Biochemist: The target is a putative restriction endonuclease domain-containing protein from Cyanophyceae, possibly a single domain of it.

Target sequence: MELALEQIILYPGQQLLLKEINWQKFETILSELGESRASRLSYSNGVLEIMVPLPEHEKDKEIIGDIIKILLDERNINFESLGSTTFKNELMNQAVEPDACFYIENYQAVIGKTRLNLEIDPPPDLAIEIDITSRTRLNNYRLETLKIGLEKILIMS

Starting minibinder: NNDDEAEIDGVSVRIVRSPDPNKIWVIVRLSPNVIVIIPVKKSFKKAIQKRKKKARSKEDLYFTFLFVLELLLQ

Predicted starting complex, target first:
């Protein structure tokens, strides 16, 4: 049986969990979904989550992001604010798409980039995440995946 | 365990280990569904813990979040 990604409908606030997805299949799915989408992906050790945030949660994320931008602007600190960006680390078998992130110290290194490879690109200085599964194993996967943004291959648990 | 977490009215500040041994992660829940992750120098841990322990309201935790942002910007 074959199932095309276009046959899957996720409304805001919904999520889909796919198990037994190896890294190569995850990369194929990521490529087929493209970059222009409402969904957010996270992947850890064979489990892929596809979720669509609720509009009110997006609003909260935007407000928090605006507060951070105001603080940076008031102090005349340069930064790059990136929207949903895929951070991948194949060695850790993990990937995550935070809803927003900020590059402050190394902001120039990410100008014009829409996807980052943490094997060669610097990690963000902070990230904002919409958490609709705050007590699940997937929430822990997202936090563990973001740890690779600071050390590239280190797992501390 | 929960000793490094303060939570009041759905707002929380938690300190966890970072993969970088010279840093910690400060995880701030600002609403039920929004989390901010802030890596900072490990040397700031005690100052953040003091402020977190003194928090008596969610507004105190918002001010702790702003304090952590100030530390990041140093």
């Amino acid at each position: 049986m074959e199932l095309a990604l276009e046959q899957i409908i996720l409304y805001p606030g919904q999520q889909l969990l796919l198990k037994e997805i190896n890294w190569q299949k995850f990369e194929t799915i990521l490529s087929e979904l493209g970059e222009s989408r409402a969904s957010r992906l996270s992947y850890s050790n064979g489990v892929l989550e596809i979720m669509v945030p609720l509009p009110e949660h997006e609003k909260d994320k935007e407000i928090i992001g605006d507060i951070i931008k105001i603080l940076l602007d008031e102090r005349n600190i340069n930064f790059e604010s990136l929207g949903s960006t895929t951070f991948k680390n194949e060695l850790m078998n993990q990937a995550v798409e935070p809803d927003a992130c900020f590059y402050i110290e190394n902001y120039q290194a990410v100008i014009g980039k829409t996807r980052l490879n943490l094997e060669i690109d610097p990690p963000p200085d902070l990230a904002i995440e919409i958490d609709i599964t705050s007590r699940t194993r997937l929430n822990n996967y997202r936090l563990e995946t973001l740890k690779i943004g600071l050390e590239k291959i280190l797992i501390m648990s | 365990n929960n000793d490094d977490e303060a939570e009041i009215d759905g707002v929380s500040v938690r300190i966890v280990r970072s993969p970088d041994p010279n840093k910690i992660w400060v995880i701030v829940r600002l609403s039920p569904n929004v989390i901010v992750i802030i890596p900072v120098k490990k040397s700031f841990k005690k100052a953040i813990q003091k402020r977190k322990k003194k928090a008596r309201s969610k507004e105190d935790l918002y001010f702790t979040f702003l304090f952590v942002l100030e530390l990041l910007l140093q």

How does this 74-residue binder sit?

Structural biologist: Its fourth strand pairs with a target strand, making backbone hydrogen bonds to the target's Ala127 and Glu129. Its second helix lies against target Leu71, Leu72, Arg75 and Ile77, and its third strand forms a salt bridge with target Asp131. These structures, like every binding change we discuss, are computed rather than measured.

Biochemist: With that as the baseline, what does Val34Met do in the binder?

Structural biologist: Computed binding stays about level, so valine remains. On the fourth strand, Val34 rests against target Asp60. Methionine also reaches target Ile64 and Ile128, but the extra reach brings no evident benefit.

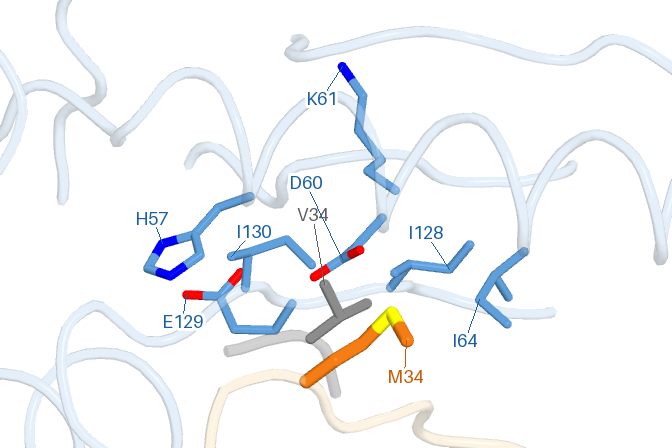
Val34Met, with the old side chain in gray, the new one in orange and target residues, including Asp60, Ile64 and Ile128, in blue. The close-ups each come from a single predicted structure, whose polar contacts are dashed; the discussion ignores those that don't recur across predictions.

Biochemist: What about Val36Phe?

Structural biologist: It is a predicted loss. Val36, on the same strand, sits against target Leu126, and the variant cannot be placed reliably. The ring is probably too bulky there.

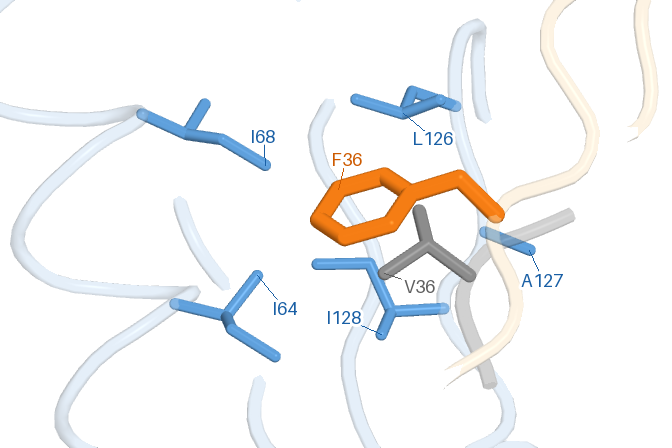
Val36Phe beside target Ile64, Leu126 and Ile128.

Biochemist: And Leu69Gln?

Structural biologist: That is expected to hurt. Leu69, on the binder's second helix, touches target Leu71, whereas glutamine leaves the binding geometry uncertain. A polar amide presumably suits that hydrophobic neighbor poorly.

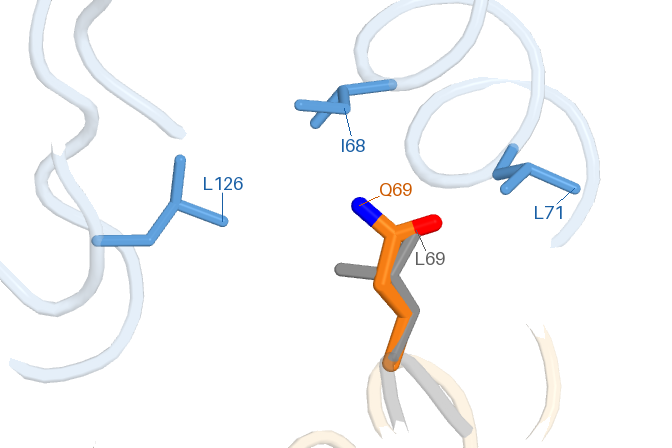
Leu69Gln laid onto the earlier pose, near target Ile68, Leu71 and Leu126.

Biochemist: How does Ile37Tyr fare?

Structural biologist: Computed binding goes up, and this variant becomes the baseline. The fourth-strand backbone keeps its hydrogen bond to target Ala127, while the side chain trades target Leu146 for Leu150. The larger ring may fit better against the target helix there.

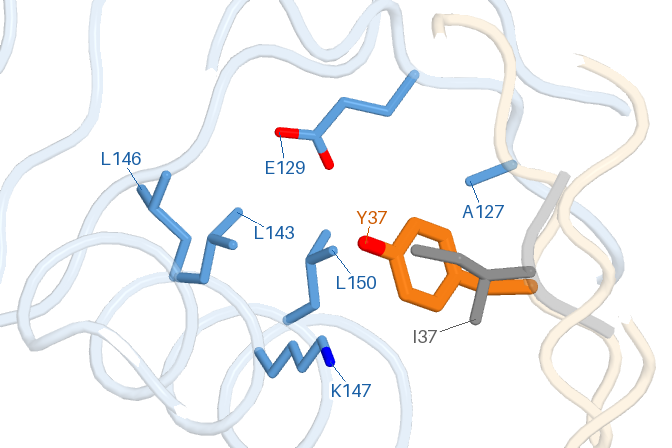
Ile37Tyr with target Ala127, Leu146 and Leu150.

Biochemist: What happens with Leu73Gln?

Structural biologist: It is a poorer predicted binder. Leu73, on the second helix, nestles against target Leu72, Arg75 and Ile77, and glutamine retains only Ile77. The binder shifts, gaining some packing elsewhere but losing its salt bridge to target Asp131 and hydrogen bond to target His57. Leucine seems to help anchor the whole arrangement.

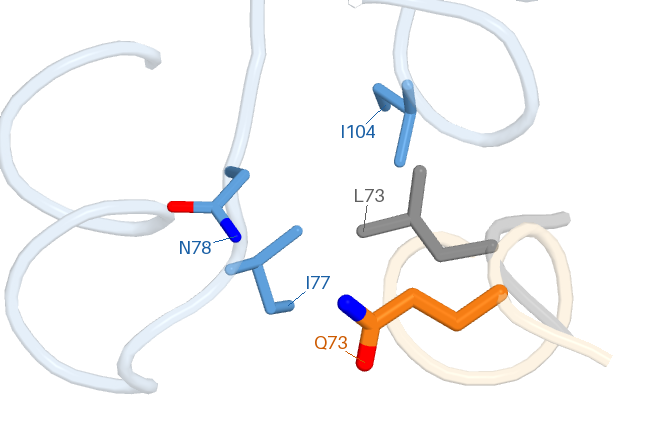
Leu73Gln, with the old binder laid onto the new pose, near target Ile77, Asn78 and Ile104.

Biochemist: And Leu73Tyr?

Structural biologist: The predicted loss is large. Leucine's packing against the target gives way to a complex with no dependable orientation. Taken with glutamine, this suggests the site prefers a nonpolar side chain of moderate size.

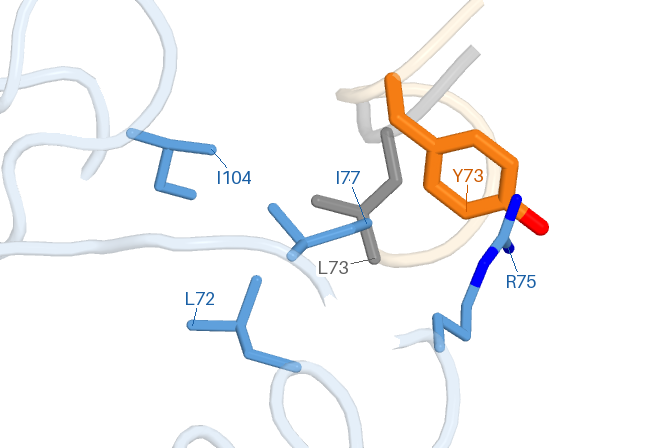
Leu73Tyr laid onto the earlier pose, beside target Leu72, Arg75 and Ile77.

Biochemist: What does Arg29Thr do?

Structural biologist: Computed binding goes down. Arg29 supplies the third strand's salt bridge to target Asp131. Threonine, short and neutral, makes no lasting contact with the target, so the missing charge pair is the likely cause.

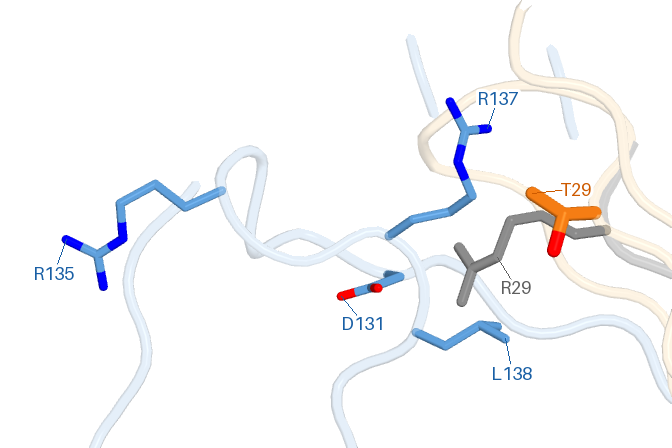
Arg29Thr near target Asp131 and Arg135.

Biochemist: How about Pro19Met?

Structural biologist: The prediction hardly moves, and proline stays. In a binder loop, Pro19 touches target Met156. Methionine instead meets target Glu151, adding a backbone hydrogen bond, while binder Leu73 loses contact with target Arg75. These changes may cancel.

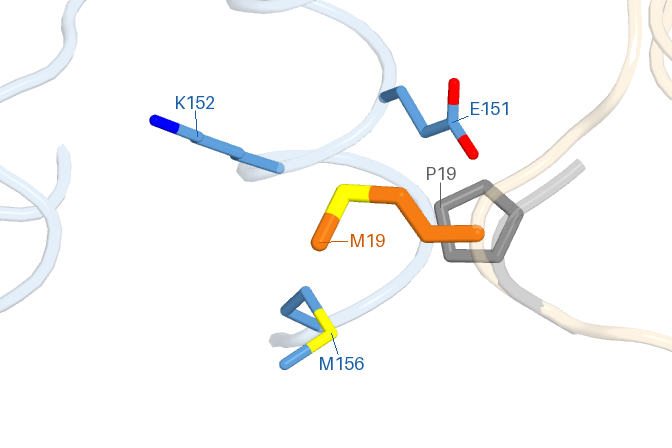
Pro19Met near target Glu151, Lys152 and Met156.

Biochemist: And Leu69Asp?

Structural biologist: It is strongly disfavored by the calculation. Leucine covers target Leu71, but with aspartate no trustworthy placement emerges. Burying a charge generally costs more than burying an amide, which would fit glutamine's milder result.

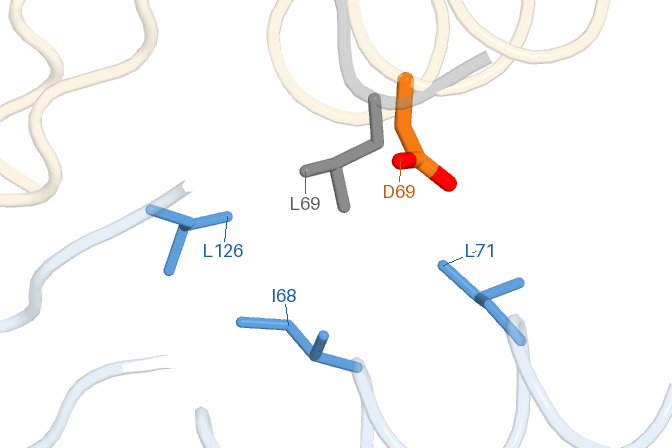
Leu69Asp laid onto the earlier pose, near target Ile68, Leu71 and Leu126.

Biochemist: What comes of Tyr37Phe?

Structural biologist: A predicted loss, so tyrosine is retained. Phenylalanine preserves the backbone bond to target Ala127 and the contact with Leu150, and even adds target Leu146 and Lys147. The missing hydroxyl appears to matter, though these contacts don't show why.

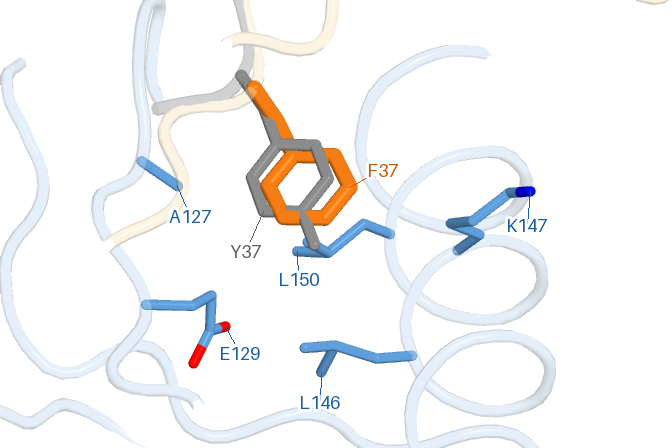
Tyr37Phe with target Ala127, Glu129, Leu146, Lys147 and Leu150.

Biochemist: What does Val36Phe do on the baseline carrying Tyr37?

Structural biologist: Computed binding falls sharply. Valine here fits against target Leu126 and Ile128, and phenylalanine again leaves the complex unsettled. Crowding beside the paired strands is a plausible reason.

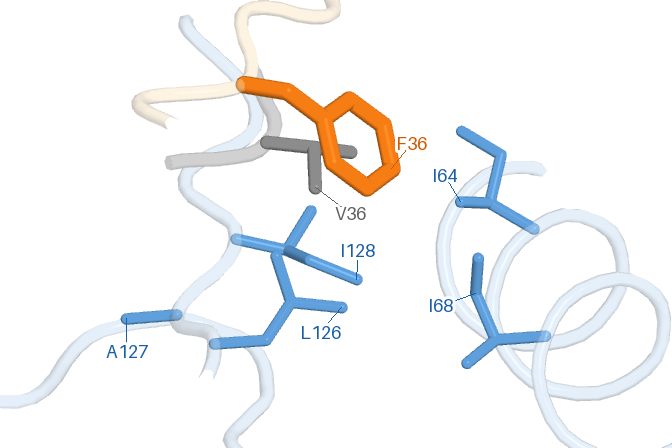
Val36Phe among target Ile64, Ile68, Leu126 and Ile128.

Biochemist: And Val34Ile?

Structural biologist: This is a predicted gain, and it joins Tyr37 in the baseline. Valine only grazes the target in this background, while isoleucine settles against target Asp60 and Lys61. Binder Tyr37 also picks up target Glu151. Since methionine makes little difference on the starting design, the benefit may come from adding bulk while keeping the beta branching that strands favor.

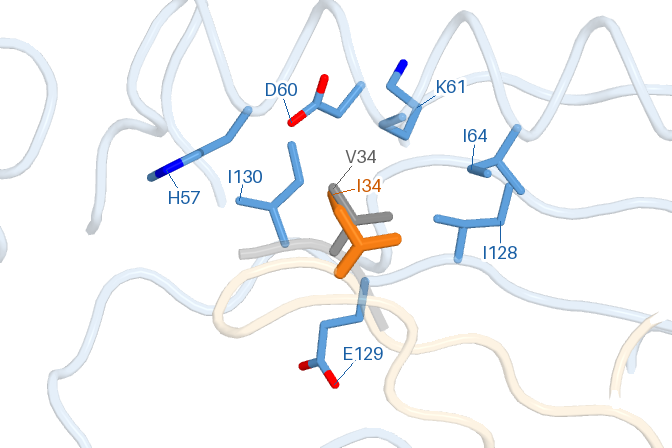
Val34Ile beside target Asp60, Lys61 and Ile64.

Biochemist: What about its neighbor, with Ile35Thr?

Structural biologist: That replacement is expected to hurt. Both residues make the backbone hydrogen bond to target Glu129, but with threonine, binder Arg29 loses its salt bridge and binder Ile34 leaves target Lys61. Isoleucine may help hold nearby side chains in position.

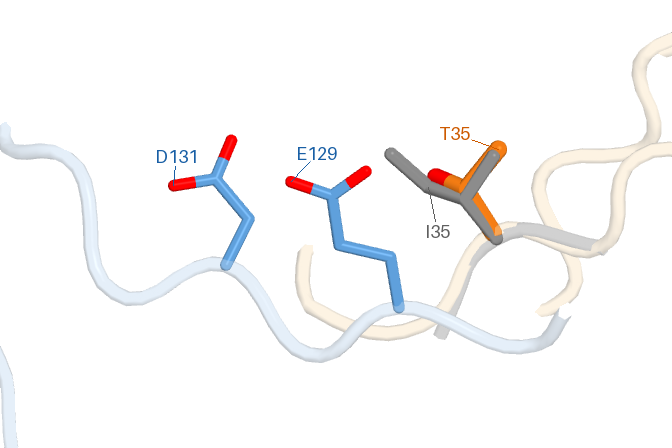
Ile35Thr with target Glu129 and Asp131.

Biochemist: How does Arg29Gln compare with the baseline?

Structural biologist: It is a much poorer predicted binder. Arginine pairs with target Asp131 despite the nearby positive charge of target Arg135, while glutamine finds no stable partner. The salt bridge from binder Arg14 to target Glu151 also disappears. As with threonine, a neutral polar group apparently cannot stand in for the charge.

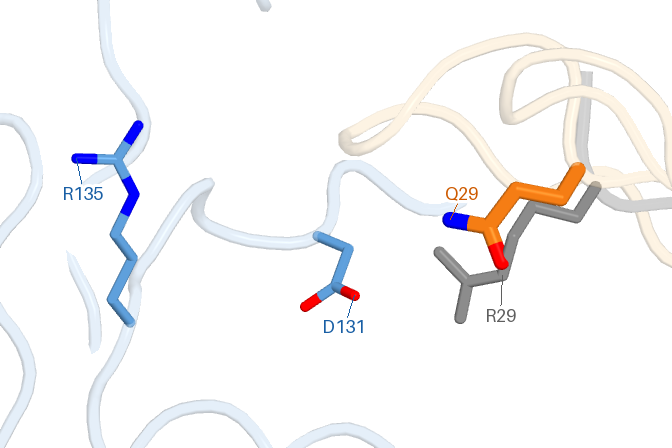
Arg29Gln near target Asp131 and Arg135.

Biochemist: And Val16Arg?

Structural biologist: Predicted binding is essentially unchanged, so the baseline stands. Val16, on the second strand, touches target Ile155. Arginine keeps that contact and adds a salt bridge to target Glu151, perhaps offset by the cost of immobilizing a long, well-hydrated side chain.

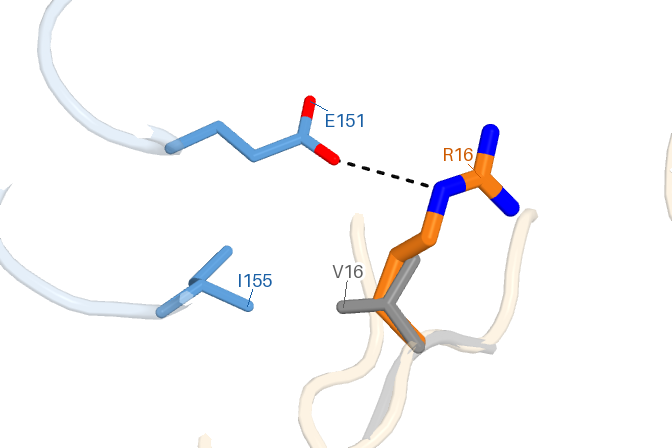
Val16Arg with target Glu151 and Ile155.

Biochemist: What does Pro19Gly do?

Structural biologist: It is roughly neutral in the calculation and is not carried forward. Proline here rests on target Ile155 and Ser157, whereas glycine just brushes Ile155. Together with the methionine variant, this suggests the loop contact contributes little.

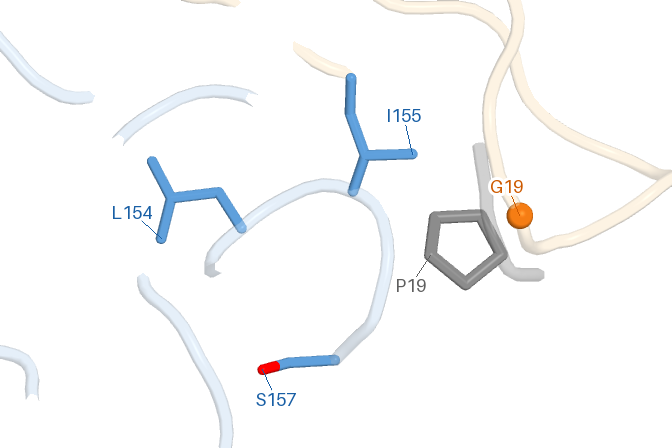
Pro19Gly near target Leu154, Ile155 and Ser157.

Biochemist: And Pro39Arg?

Structural biologist: Computed binding goes up substantially, and the replacement is kept. Proline, on the fourth strand, touches target Asp125 but has no backbone NH to donate. Arginine makes both a backbone hydrogen bond and a salt bridge with Asp125, and lies against target Pro123. Some packing is lost elsewhere, including binder Val36 on target Ile128, but longer strand pairing and matched charges probably outweigh that.

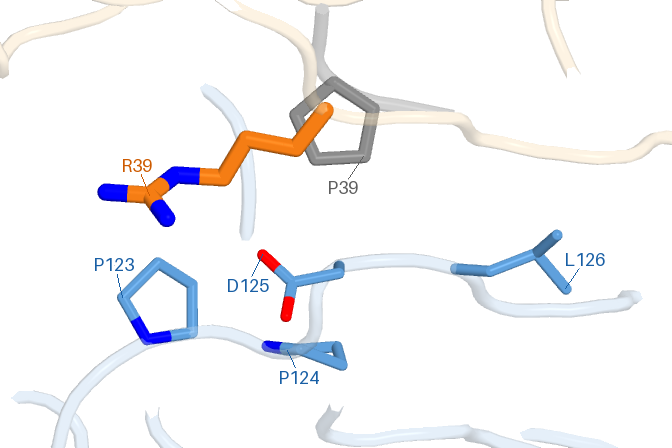
Pro39Arg beside target Pro123 and Asp125.

Biochemist: Which design comes out best overall?

Structural biologist: Ile37Tyr/Val34Ile/Pro39Arg, a far better predicted binder than the start, with a confidently modelled interface. In this complex Tyr37 also hydrogen bonds to target Glu129, which may explain its advantage over phenylalanine.

Its sequence: NNDDEAEIDGVSVRIVRSPDPNKIWVIVRLSPNIIVYIRVKKSFKKAIQKRKKKARSKEDLYFTFLFVLELLLQ

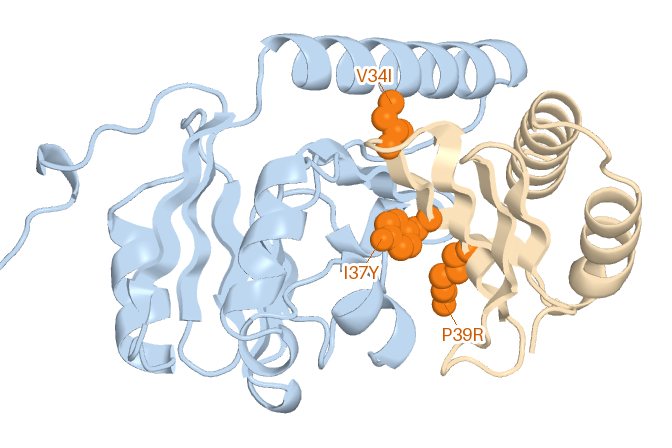
The whole final complex, with the target in pale blue, the binder in pale orange and the side chains that differ from the start as orange spheres.

Biochemist: So what does this target want from a binder?

Structural biologist: The predictions favor a strand that pairs with the target's backbone from Asp125 to Glu129. Along that binder strand, they prefer isoleucine at 34 and 35, a compact valine at 36, tyrosine at 37 and arginine at 39, facing target Asp125. They also favor binder Arg29 opposite target Asp131, and leucines at 69 and 73 on the helix beside target Leu71 and Leu72. Binder positions 16 and 19 tolerate the replacements tried.

The calculation disfavors a bulky ring at 36 or 73, polar side chains at 35, 69 or 73, removing the hydroxyl at 37 and losing the charge at 29. Extra contacts alone do not guarantee a predicted gain.